Side chains at the interface of a ribonuclease H minibinder

Our starting design is a 63-residue minibinder that rests its N-terminus, its strands and loops, and the start of its helix against ribonuclease H from Bacillota. Every structure and every effect on binding described here is a computational prediction, not a measurement.

The target sequence: MAKQKYYVVKIGKQPGIYRTWAETEAQVKGFSGASYKSFGTLEEAEQWQAGKEVTEAKSAKKATPQKQPQIPQKDPQVPTDRILLYTDGGSRNTGTVKGGHVRQADLAAWAYLLKKDDQEYSQSGGEFGATNNRMELTALWRGLETALAKVGKDAPITVISDSKYILNAITKKWLAGWQRRGWKKSTGDPVANQELWQQIAKLLPQFTDLQFLWTKGHATNQGNIFVDHKLNKMMDYMEEKGMVPVDDKLPK

The starting binder: MEFYIRRSRPVRLGGEPYVLEVEQDEDGILVALFLWPADSTERVEIDADPDEVERILAEILRQ

This is the structural model for those sequences.
Amino acid sequence: MAKQKYYVVKIGKQPGIYRTWAETEAQVKGFSGASYKSFGTLEEAEQWQAGKEVTEAKSAKKATPQKQPQIPQKDPQVPTDRILLYTDGGSRNTGTVKGGHVRQADLAAWAYLLKKDDQEYSQSGGEFGATNNRMELTALWRGLETALAKVGKDAPITVISDSKYILNAITKKWLAGWQRRGWKKSTGDPVANQELWQQIAKLLPQFTDLQFLWTKGHATNQGNIFVDHKLNKMMDYMEEKGMVPVDDKLPK
Amino acid sequence: MEFYIRRSRPVRLGGEPYVLEVEQDEDGILVALFLWPADSTERVEIDADPDEVERILAEILRQ
């Protein structure tokens, strides 16, 4: 079961291919504009390091399955009889290195898409220097607020997310445990993202038919593609303008 | 979009060989812990929040 992974640091303290996350983290933590990625084979890692298109066992012109990269309108794993709330968050460790005080302010953004039949509601926002998990939580929080306002507490809603951090916290009762323990880790430090989790914990029990569905990153359904694209457009804007658009509902 | 990194290593518990595997998200949070006998074909997840995972991992590696 355990597979060796290969981590390529293309831009970082010491570029190279590493076999552990710890080694990789040492090269990218605190390095503005770092570029790194993991792969399941050394060959893929070496191809990406060299700037080539990564192809698994390309087979050099053997049988080139030319498939149209089409994302189906409906994902077989996505419910068709429920209102769908897609959420996504992301961050960039590259492309924001400027002089001055903001050198550690990586780009981070979030987006959601609430889809009910042919009606769609979406929003995105950003926060310089935020973690990926903070963005994932912000997307969920804002998406749930819109769901409550636009489709109501009794609507059959499925949240679709690629965040195990979120899904495990909700489905494995980490959130309930954190509340019971006063939002403290065993070290006495606050649980990460406590304020956002407190907002979400107020919203979750208001819904009478709320479900969560985990989906793999790079899912091919249109909703996941939409939110990924939207948050990346937000980060493009933040990079170009050096600011986040005004949003009257940003978390603290 | 989330990327997850899994790292596995052999460990011994009571002299018996096991596989220890952790899964970490892009922010460095340990989101899953697996521990199963080395001769098993089935990975077994230990149900624990990230703080608990860190404590359990530290205990196992002390062995």
């Amino acid at each position: 079961m355990a597979k060796q992974k290969y981590y390529v640091v293309k831009i970082g303290k010491q570029p190279g291919i590493y076999r552990t996350w710890a080694e990789t983290e040492a090269q990218v933590k605190g390095f503005s504009g770092a570029s790194y990625k993991s792969f399941g084979t050394l060959e893929e890692a070496e191809q990406w390091q060299a700037g080539k298109e990564v192809t698994e066992a390309k087979s050099a012109k053997k049988a080139t399955p030319q498939k149209q990269p089409q994302i189906p309108q409906k994902d077989p794993q996505v419910p068709t009889d429920r209102i769908l709330l897609y959420t996504d968050g992301g961050s960039r460790n590259t492309g924001t290195v400027k002089g001055g005080h903001v050198r550690q302010a990586d780009l981070a953004a979030w987006a959601y898409l609430l889809k009910k039949d042919d009606q769609e509601y979406s929003q995105s926002g950003g926060e310089f220097g935020a973690t990926n998990n903070r963005m994932e939580l912000t997307a969920l929080w804002r998406g749930l607020e819109t769901a409550l306002a636009k489709v109501g507490k009794d609507a059959p809603i499925t949240v679709i997310s690629d965040s195990k951090y979120i899904l495990n916290a909700i489905t494995k009762k980490w959130l309930a445990g954190w509340q019971r323990r006063g939002w403290k880790k065993s070290t006495g430090d606050p649980v990460a993202n406590q304020e956002l989790w407190q907002q979400i914990a107020k919203l979750l029990p208001q819904f009478t038919d709320l479900q969560f569905l985990w989906t793999k990153g790079h899912a091919t359904n249109q909703g996941n593609i939409f939110v990924d694209h939207k948050l990346n457009k937000m980060m493009d804007y933040m990079e170009e303008k050096g600011m986040v658009p005004v949003d009257d509902k940003l978390p603290k | 979009m989330e990327f997850y990194i899994r790292r596995s290593r052999p460990v011994r518990l009571g002299g018996e060989p096991y596989v220890l595997e952790v899964e970490q998200d892009e922010d460095g949070i340990l989101v899953a812990l697996f521990l199963w006998p080395a001769d098993s074909t089935e990975r077994v997840e230990i149900d624990a929040d990230p703080d608990e995972v860190e404590r359990i991992l530290a205990e196992i590696l002390r062995q």

The binder's Met1 and Glu2 lie by the target's Gly89 and Asp162, respectively, while its strands gather around the target's Lys164. The binder loop carrying Asp27 meets target residues Thr131 to Asn133, and binder residues Asp49 to Asp51 face the target's Trp174, Arg181, Lys185 and Ser186. This is our first working design, and each mutant is made from whichever design holds that place.

Where does the Glu2→Ser/Asp49→Ser mutant land relative to the working design? On par, by prediction. Ser2 replaces a negative charge beside the target's Glu136 with a hydrogen bond to it. But Ser49 gives up a salt bridge to the target's Arg181, and in the shifted pose the binder's Asp51 loses its bonds to the target's Ser186. Gain and loss may cancel, and neither mutation is kept.

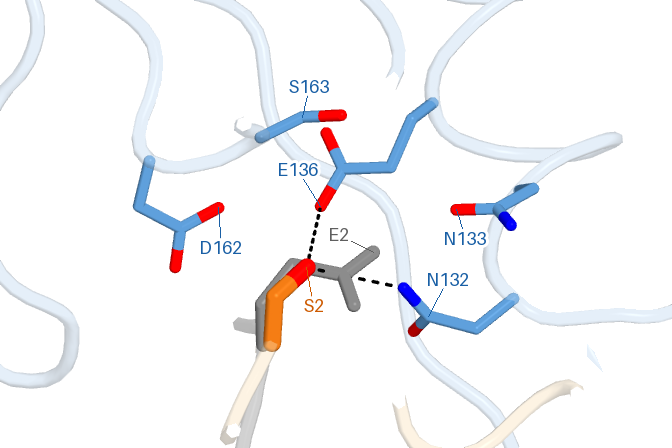
Glu2→Ser, with the old side chain gray, the new one orange, and target residues including Asn132, Glu136 and Asp162 blue. Each close-up shows one of several predicted models, with close polar atoms joined by dashes; only those that persist from model to model count as bonds in the text.

Would Glu2→Thr/Glu26→Asn be worth keeping? Yes, predicted binding improves greatly. Thr2 hydrogen-bonds to the target's Asn132 and Glu136 and, unlike serine, also rests against its Asp162. Binder position 26 only grazes the target's Asn132, before and after. Relieving repulsion while keeping some packing is a plausible explanation, though the binder moves and neither mutation is tested alone. This becomes the working design.

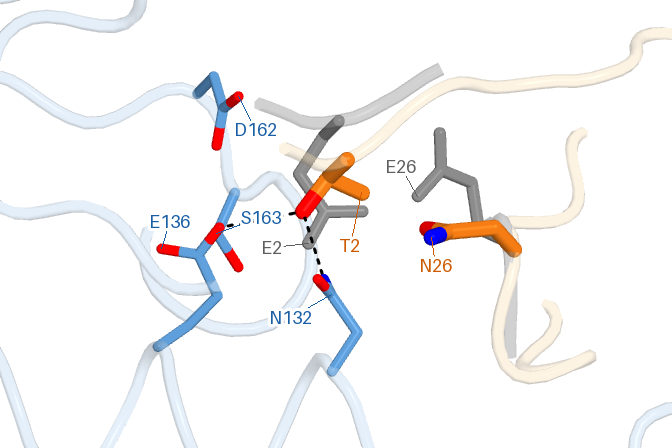
Glu2→Thr/Glu26→Asn near the target's Asn132, Glu136 and Asp162, with the old binder laid onto the new pose.

Does binding drop with Ser8→Gln/Pro50→Leu? Yes, it is predicted to drop. Gln8, like the serine before it, only skims the target. Leu50 reaches the target's Trp178 as well as Trp174, but the binder's Asp49 loses a hydrogen bond to Trp178, and its Val31 leaves the target's Tyr165. The larger side chain may displace more than it adds.

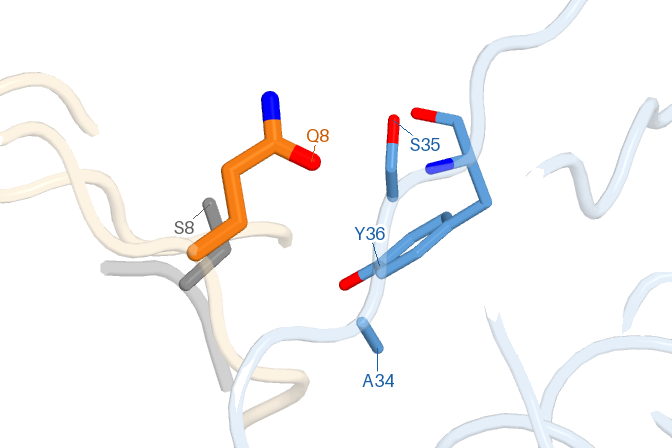
Ser8→Gln beside the target's Ala34, Ser35 and Tyr36.

Is Asp49→Glu/Asp51→Ala deleterious? Yes, severely so in the prediction. Glu49 keeps the hydrogen bond to the target's Trp178 and the salt bridge to its Arg181, although it no longer packs against Trp178. Ala51 still touches the target's Lys185 but has no polar side chain to bond with neighbouring Ser186. The binder's Val31 again leaves the target's Tyr165. We cannot divide the cost between these mutations.

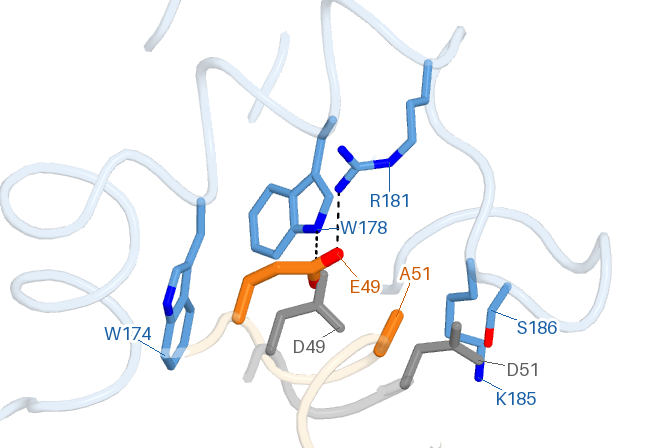
Asp49→Glu/Asp51→Ala with the target's Trp174, Trp178, Arg181, Lys185 and Ser186.

Where does Asp39→Ile/Glu52→Lys stand against the working design? It is predicted to fall below it. Asp39 has no lasting contact, and Ile39 merely brushes the target's Lys5. Lys52 loses the glutamate's faint contact with the target's Arg181, and the pose changes. A positive charge near that arginine may be unwelcome, but such sparse contacts explain little.

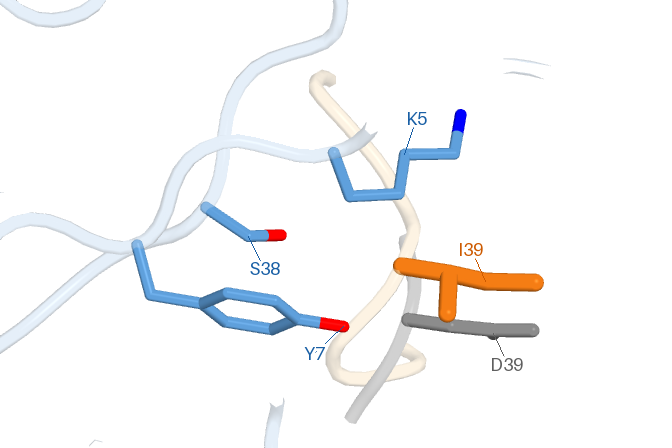
Asp39→Ile near the target's Lys5, Tyr7 and Ser38.

Would adopting Ser8→Ile/Asp27→Tyr help? No, computed binding declines sharply. The mutant cannot be placed reliably on the target, so we have no new contacts to read. Ser8 hardly touches the target, whereas Asp27 hydrogen-bonds to the target backbone at Asn132 and Asn133 and to the Asn133 side chain. That makes the tyrosine the likelier cause.

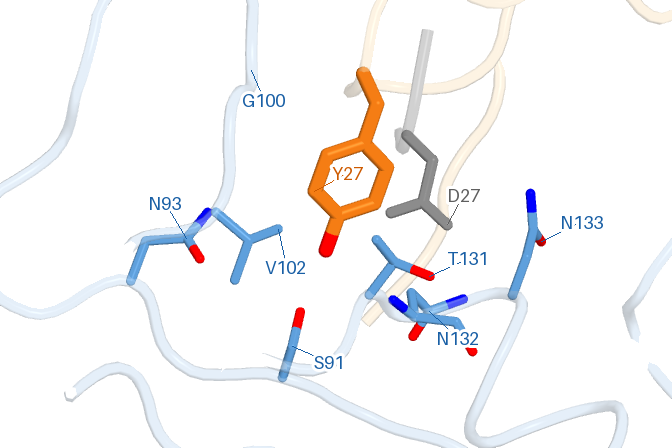
Asp27→Tyr near the target's Thr131, Asn132 and Asn133, with the mutant laid onto the earlier design's pose.

Now judge Tyr4→Thr/Asn26→Asp: does binding drop? Yes, the modelled binding drops. Tyr4 bonds to the target backbone at Asp162 and Lys164 and lies against that lysine, which the short Thr4 scarcely reaches. Asp26 makes no stable contact. The binder shifts, gaining hydrogen bonds to the target's Asp88 and Tyr36, but its Glu23 and Val31 stop packing against the target's Lys164. Position 4 may need a ring's reach.

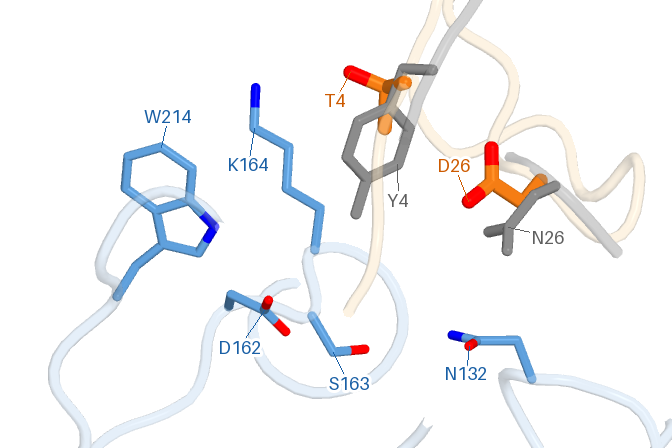
Tyr4→Thr/Asn26→Asp with the target's Asn132, Asp162, Lys164 and Trp214.

Does Asn26→Asp/Thr41→Asp harm binding? Yes, the predicted harm is large. Asp26 again loses the light touch on the target's Asn132, while position 41, previously clear of the target, now puts a negative charge near the target's Glu56. The binder's Met1 gains a backbone bond to the target's Asp88, but its Thr2 stops packing against the target's Asp162. Repulsion plausibly contributes, though neither aspartate is isolated.

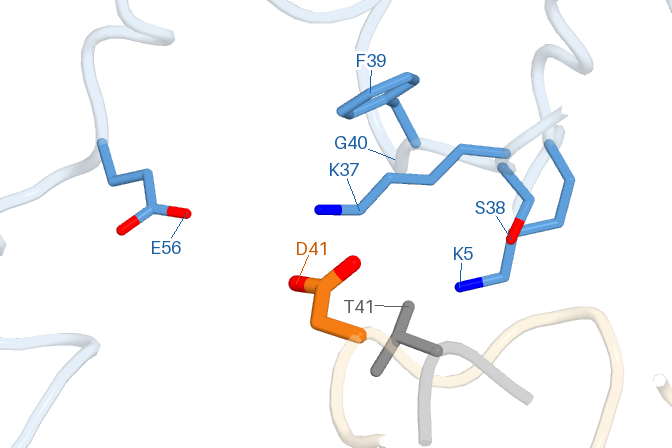
Thr41→Asp near the target's Lys37, Phe39 and Glu56.

Where does Val31→Leu land on its own? Below the working design, by computation. Leucine, like valine, lies against the target's Lys164 and Tyr165 and bonds through its backbone to the target's Asn168. Yet the pose moves, and the binder's Thr2 loses its packing against the target's Asp162. One extra carbon may be enough to unsettle the fit elsewhere.

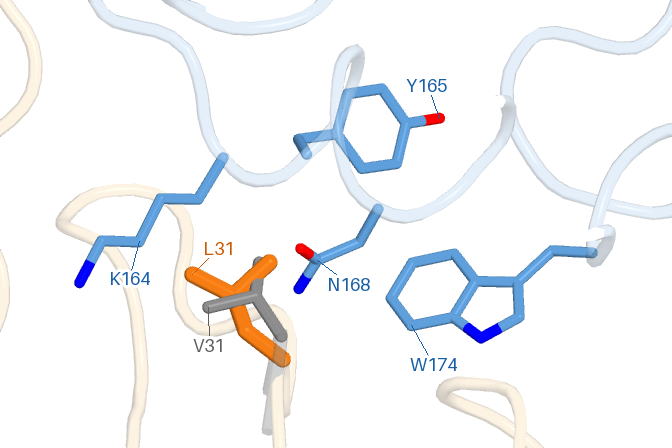
Val31→Leu beside the target's Lys164, Tyr165 and Asn168.

Is Asp27→Tyr/Val31→Met worth carrying forward? No, predicted binding falls steeply. No dependable pose emerges, so we cannot say what replaces Asp27's bonds to the target's Asn132 and Asn133, or Val31's fit against the target's Lys164 and Tyr165. Both positions gain bulk, and either could contribute, though Tyr27 has now fared badly with different partners.

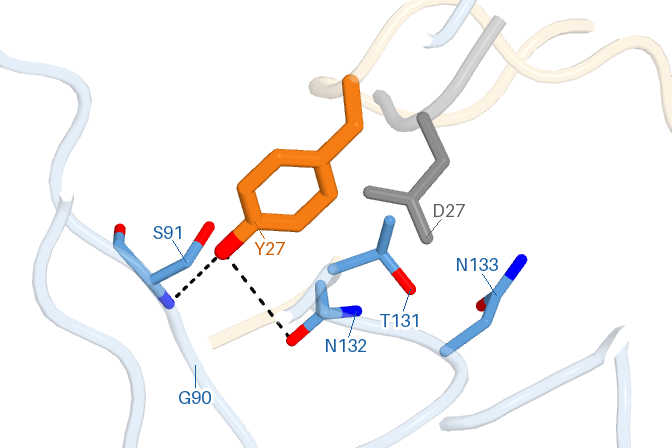
Asp27→Tyr beside the target's Thr131, Asn132 and Asn133.

Consider Tyr4→His/Val19→Gln: does binding fall? No, it is predicted to climb. His4 keeps the packing against the target's Lys164 and the bond to that residue's backbone, while giving up the bond to the target's Asp162. Position 19 stays clear of the target. The binder resettles, bringing its Thr2 against the target's Ser163. A smaller polar ring may seat better, although Gln19 could act indirectly. Both mutations enter the working design.

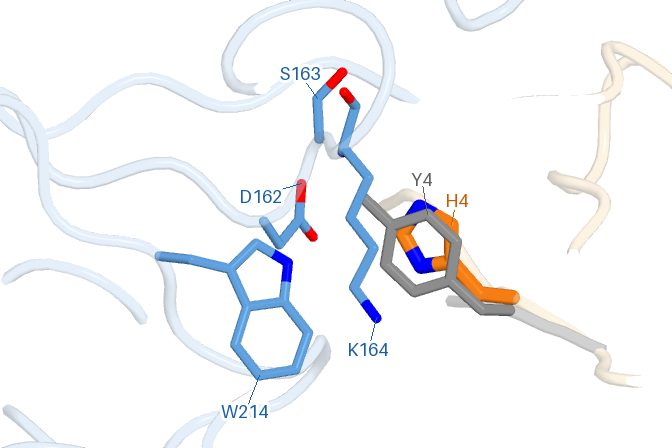
Tyr4→His near the target's Asp162, Ser163 and Lys164, with the old binder laid onto the new pose.

Is Glu45→Asn/Ile46→Leu deleterious? Yes, binding is expected to weaken. Glu45 forms a salt bridge with the target's Lys172, which neutral Asn45 only grazes. Position 46 has no consistent contact either way. In the altered pose the binder's Asp47 pairs with that lysine instead, apparently without making up the loss.

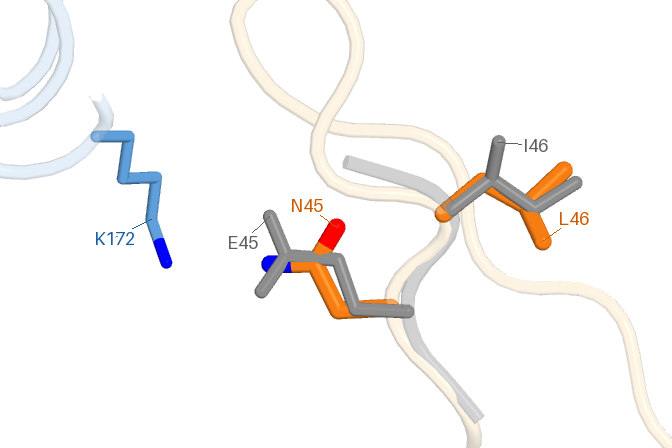
Glu45→Asn/Ile46→Leu near the target's Lys172, with the old binder laid onto the new pose.

How does Asp27→Ser compare with the working design? It comes far below in predicted binding, and its placement on the target is uncertain. Here position 27 changes alone. Since a small hydroxyl side chain does not substitute, bulk cannot be the whole story. We can infer that the carboxylate, well suited to accepting hydrogen bonds from amides, anchors this loop on the target's Asn132 and Asn133.

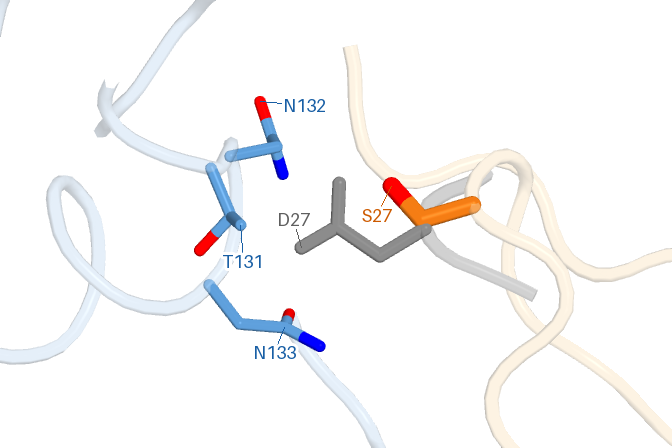
Asp27→Ser near the target's Thr131, Asn132 and Asn133, with the mutant laid onto the earlier design's pose.

Would Thr2→Glu/Pro50→Arg earn a place? No, modelled binding declines greatly, and no trustworthy pose is found. Judging from the working design, Glu2 would return a negative charge to where threonine bonds with the target's Glu136. Arg50 would replace a compact ring against the target's Trp174 with a long, charged chain. Either could be responsible.

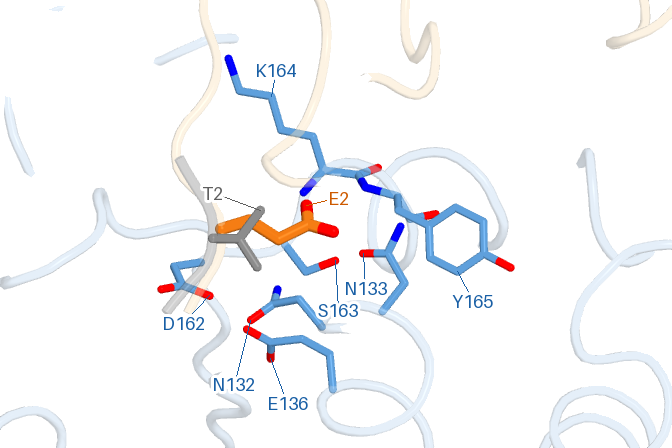
Thr2→Glu near the target's Asn132, Glu136 and Asp162, with the mutant laid onto the earlier design's pose.

Take Val53→Met: does binding drop? No, computed binding rises. Val53, in the binder's helix, makes no sustained contact, whereas Met53 reaches the target's Trp174 as the pose adjusts. A long, flexible, nonpolar side chain suits an aromatic surface, which probably explains the gain. The working design takes this mutation.

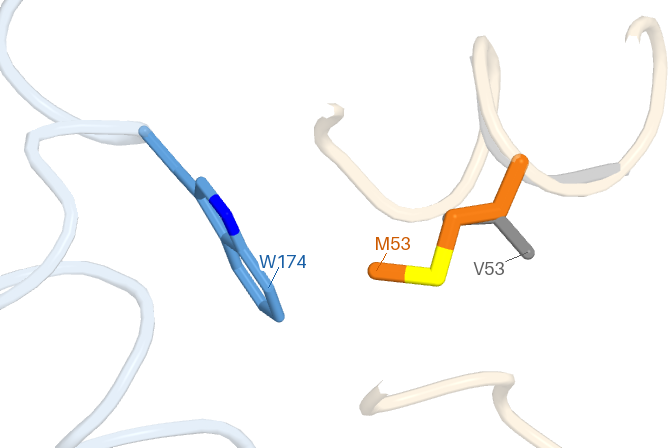
Val53→Met beside the target's Trp174, with the old binder laid onto the new pose.

Does Ala38→Val/Asp51→Asn do harm? No, it is predicted to be neutral. Unlike alanine, Val38 engages the target, resting on its Tyr36 and making a backbone hydrogen bond to its Ser38. Asn51 stays against the target's Lys185, but the pose changes, and both this position and the binder's Arg55 lose their bonds to the target's Ser186. The effects may offset each other, and the working design stays.

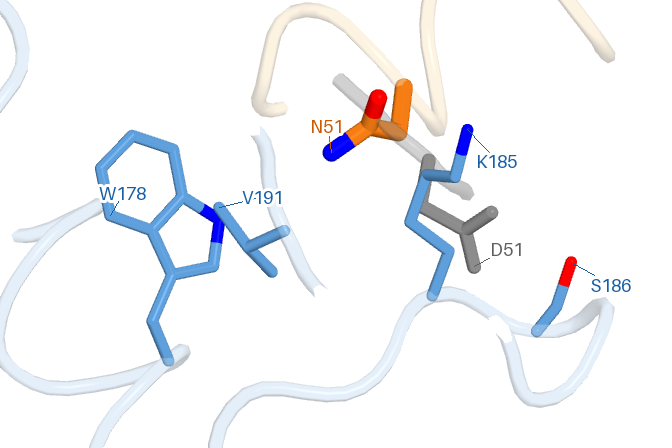
Asp51→Asn near the target's Trp178, Lys185 and Ser186.

The best design overall carries Glu2→Thr/Tyr4→His/Val19→Gln/Glu26→Asn/Val53→Met. It is predicted to bind far better than the start, and its interface is modelled with confidence.

Its sequence: MTFHIRRSRPVRLGGEPYQLEVEQDNDGILVALFLWPADSTERVEIDADPDEMERILAEILRQ

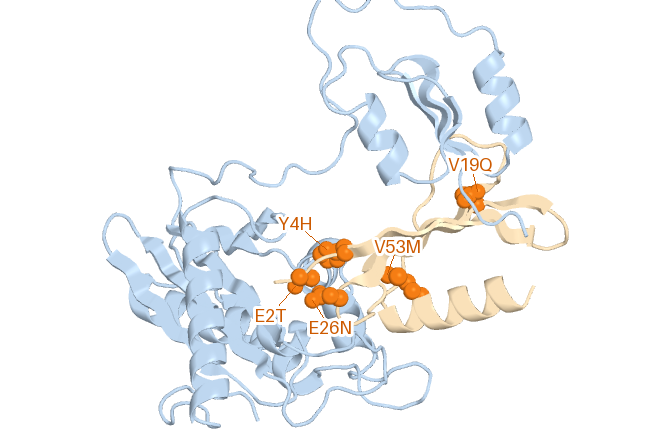
The whole final complex, with the target pale blue, the binder pale orange, and side chains that differ from the start as orange spheres.

So what does this target want from a binder? Most clearly, the predictions favor aspartate at binder position 27, against the target's Asn132 and Asn133. Single mutations also support valine over leucine at 31, beside the target's Lys164 and Tyr165, and methionine at 53 to reach the target's Trp174. With less certainty, paired mutations favor threonine at 2 beside the target's Glu136, a polar ring such as histidine at 4, and neutral asparagine at 26. They also favor keeping Pro50 and the binder's acids at 45, 49 and 51, which meet the target's Lys172, Arg181 and Ser186, respectively.

The predictions argue against replacing the binder's Asp27, adding bulk at its positions 31 or 50, shortening position 4 to threonine, or setting acidic side chains beside the target's Glu136 or Glu56.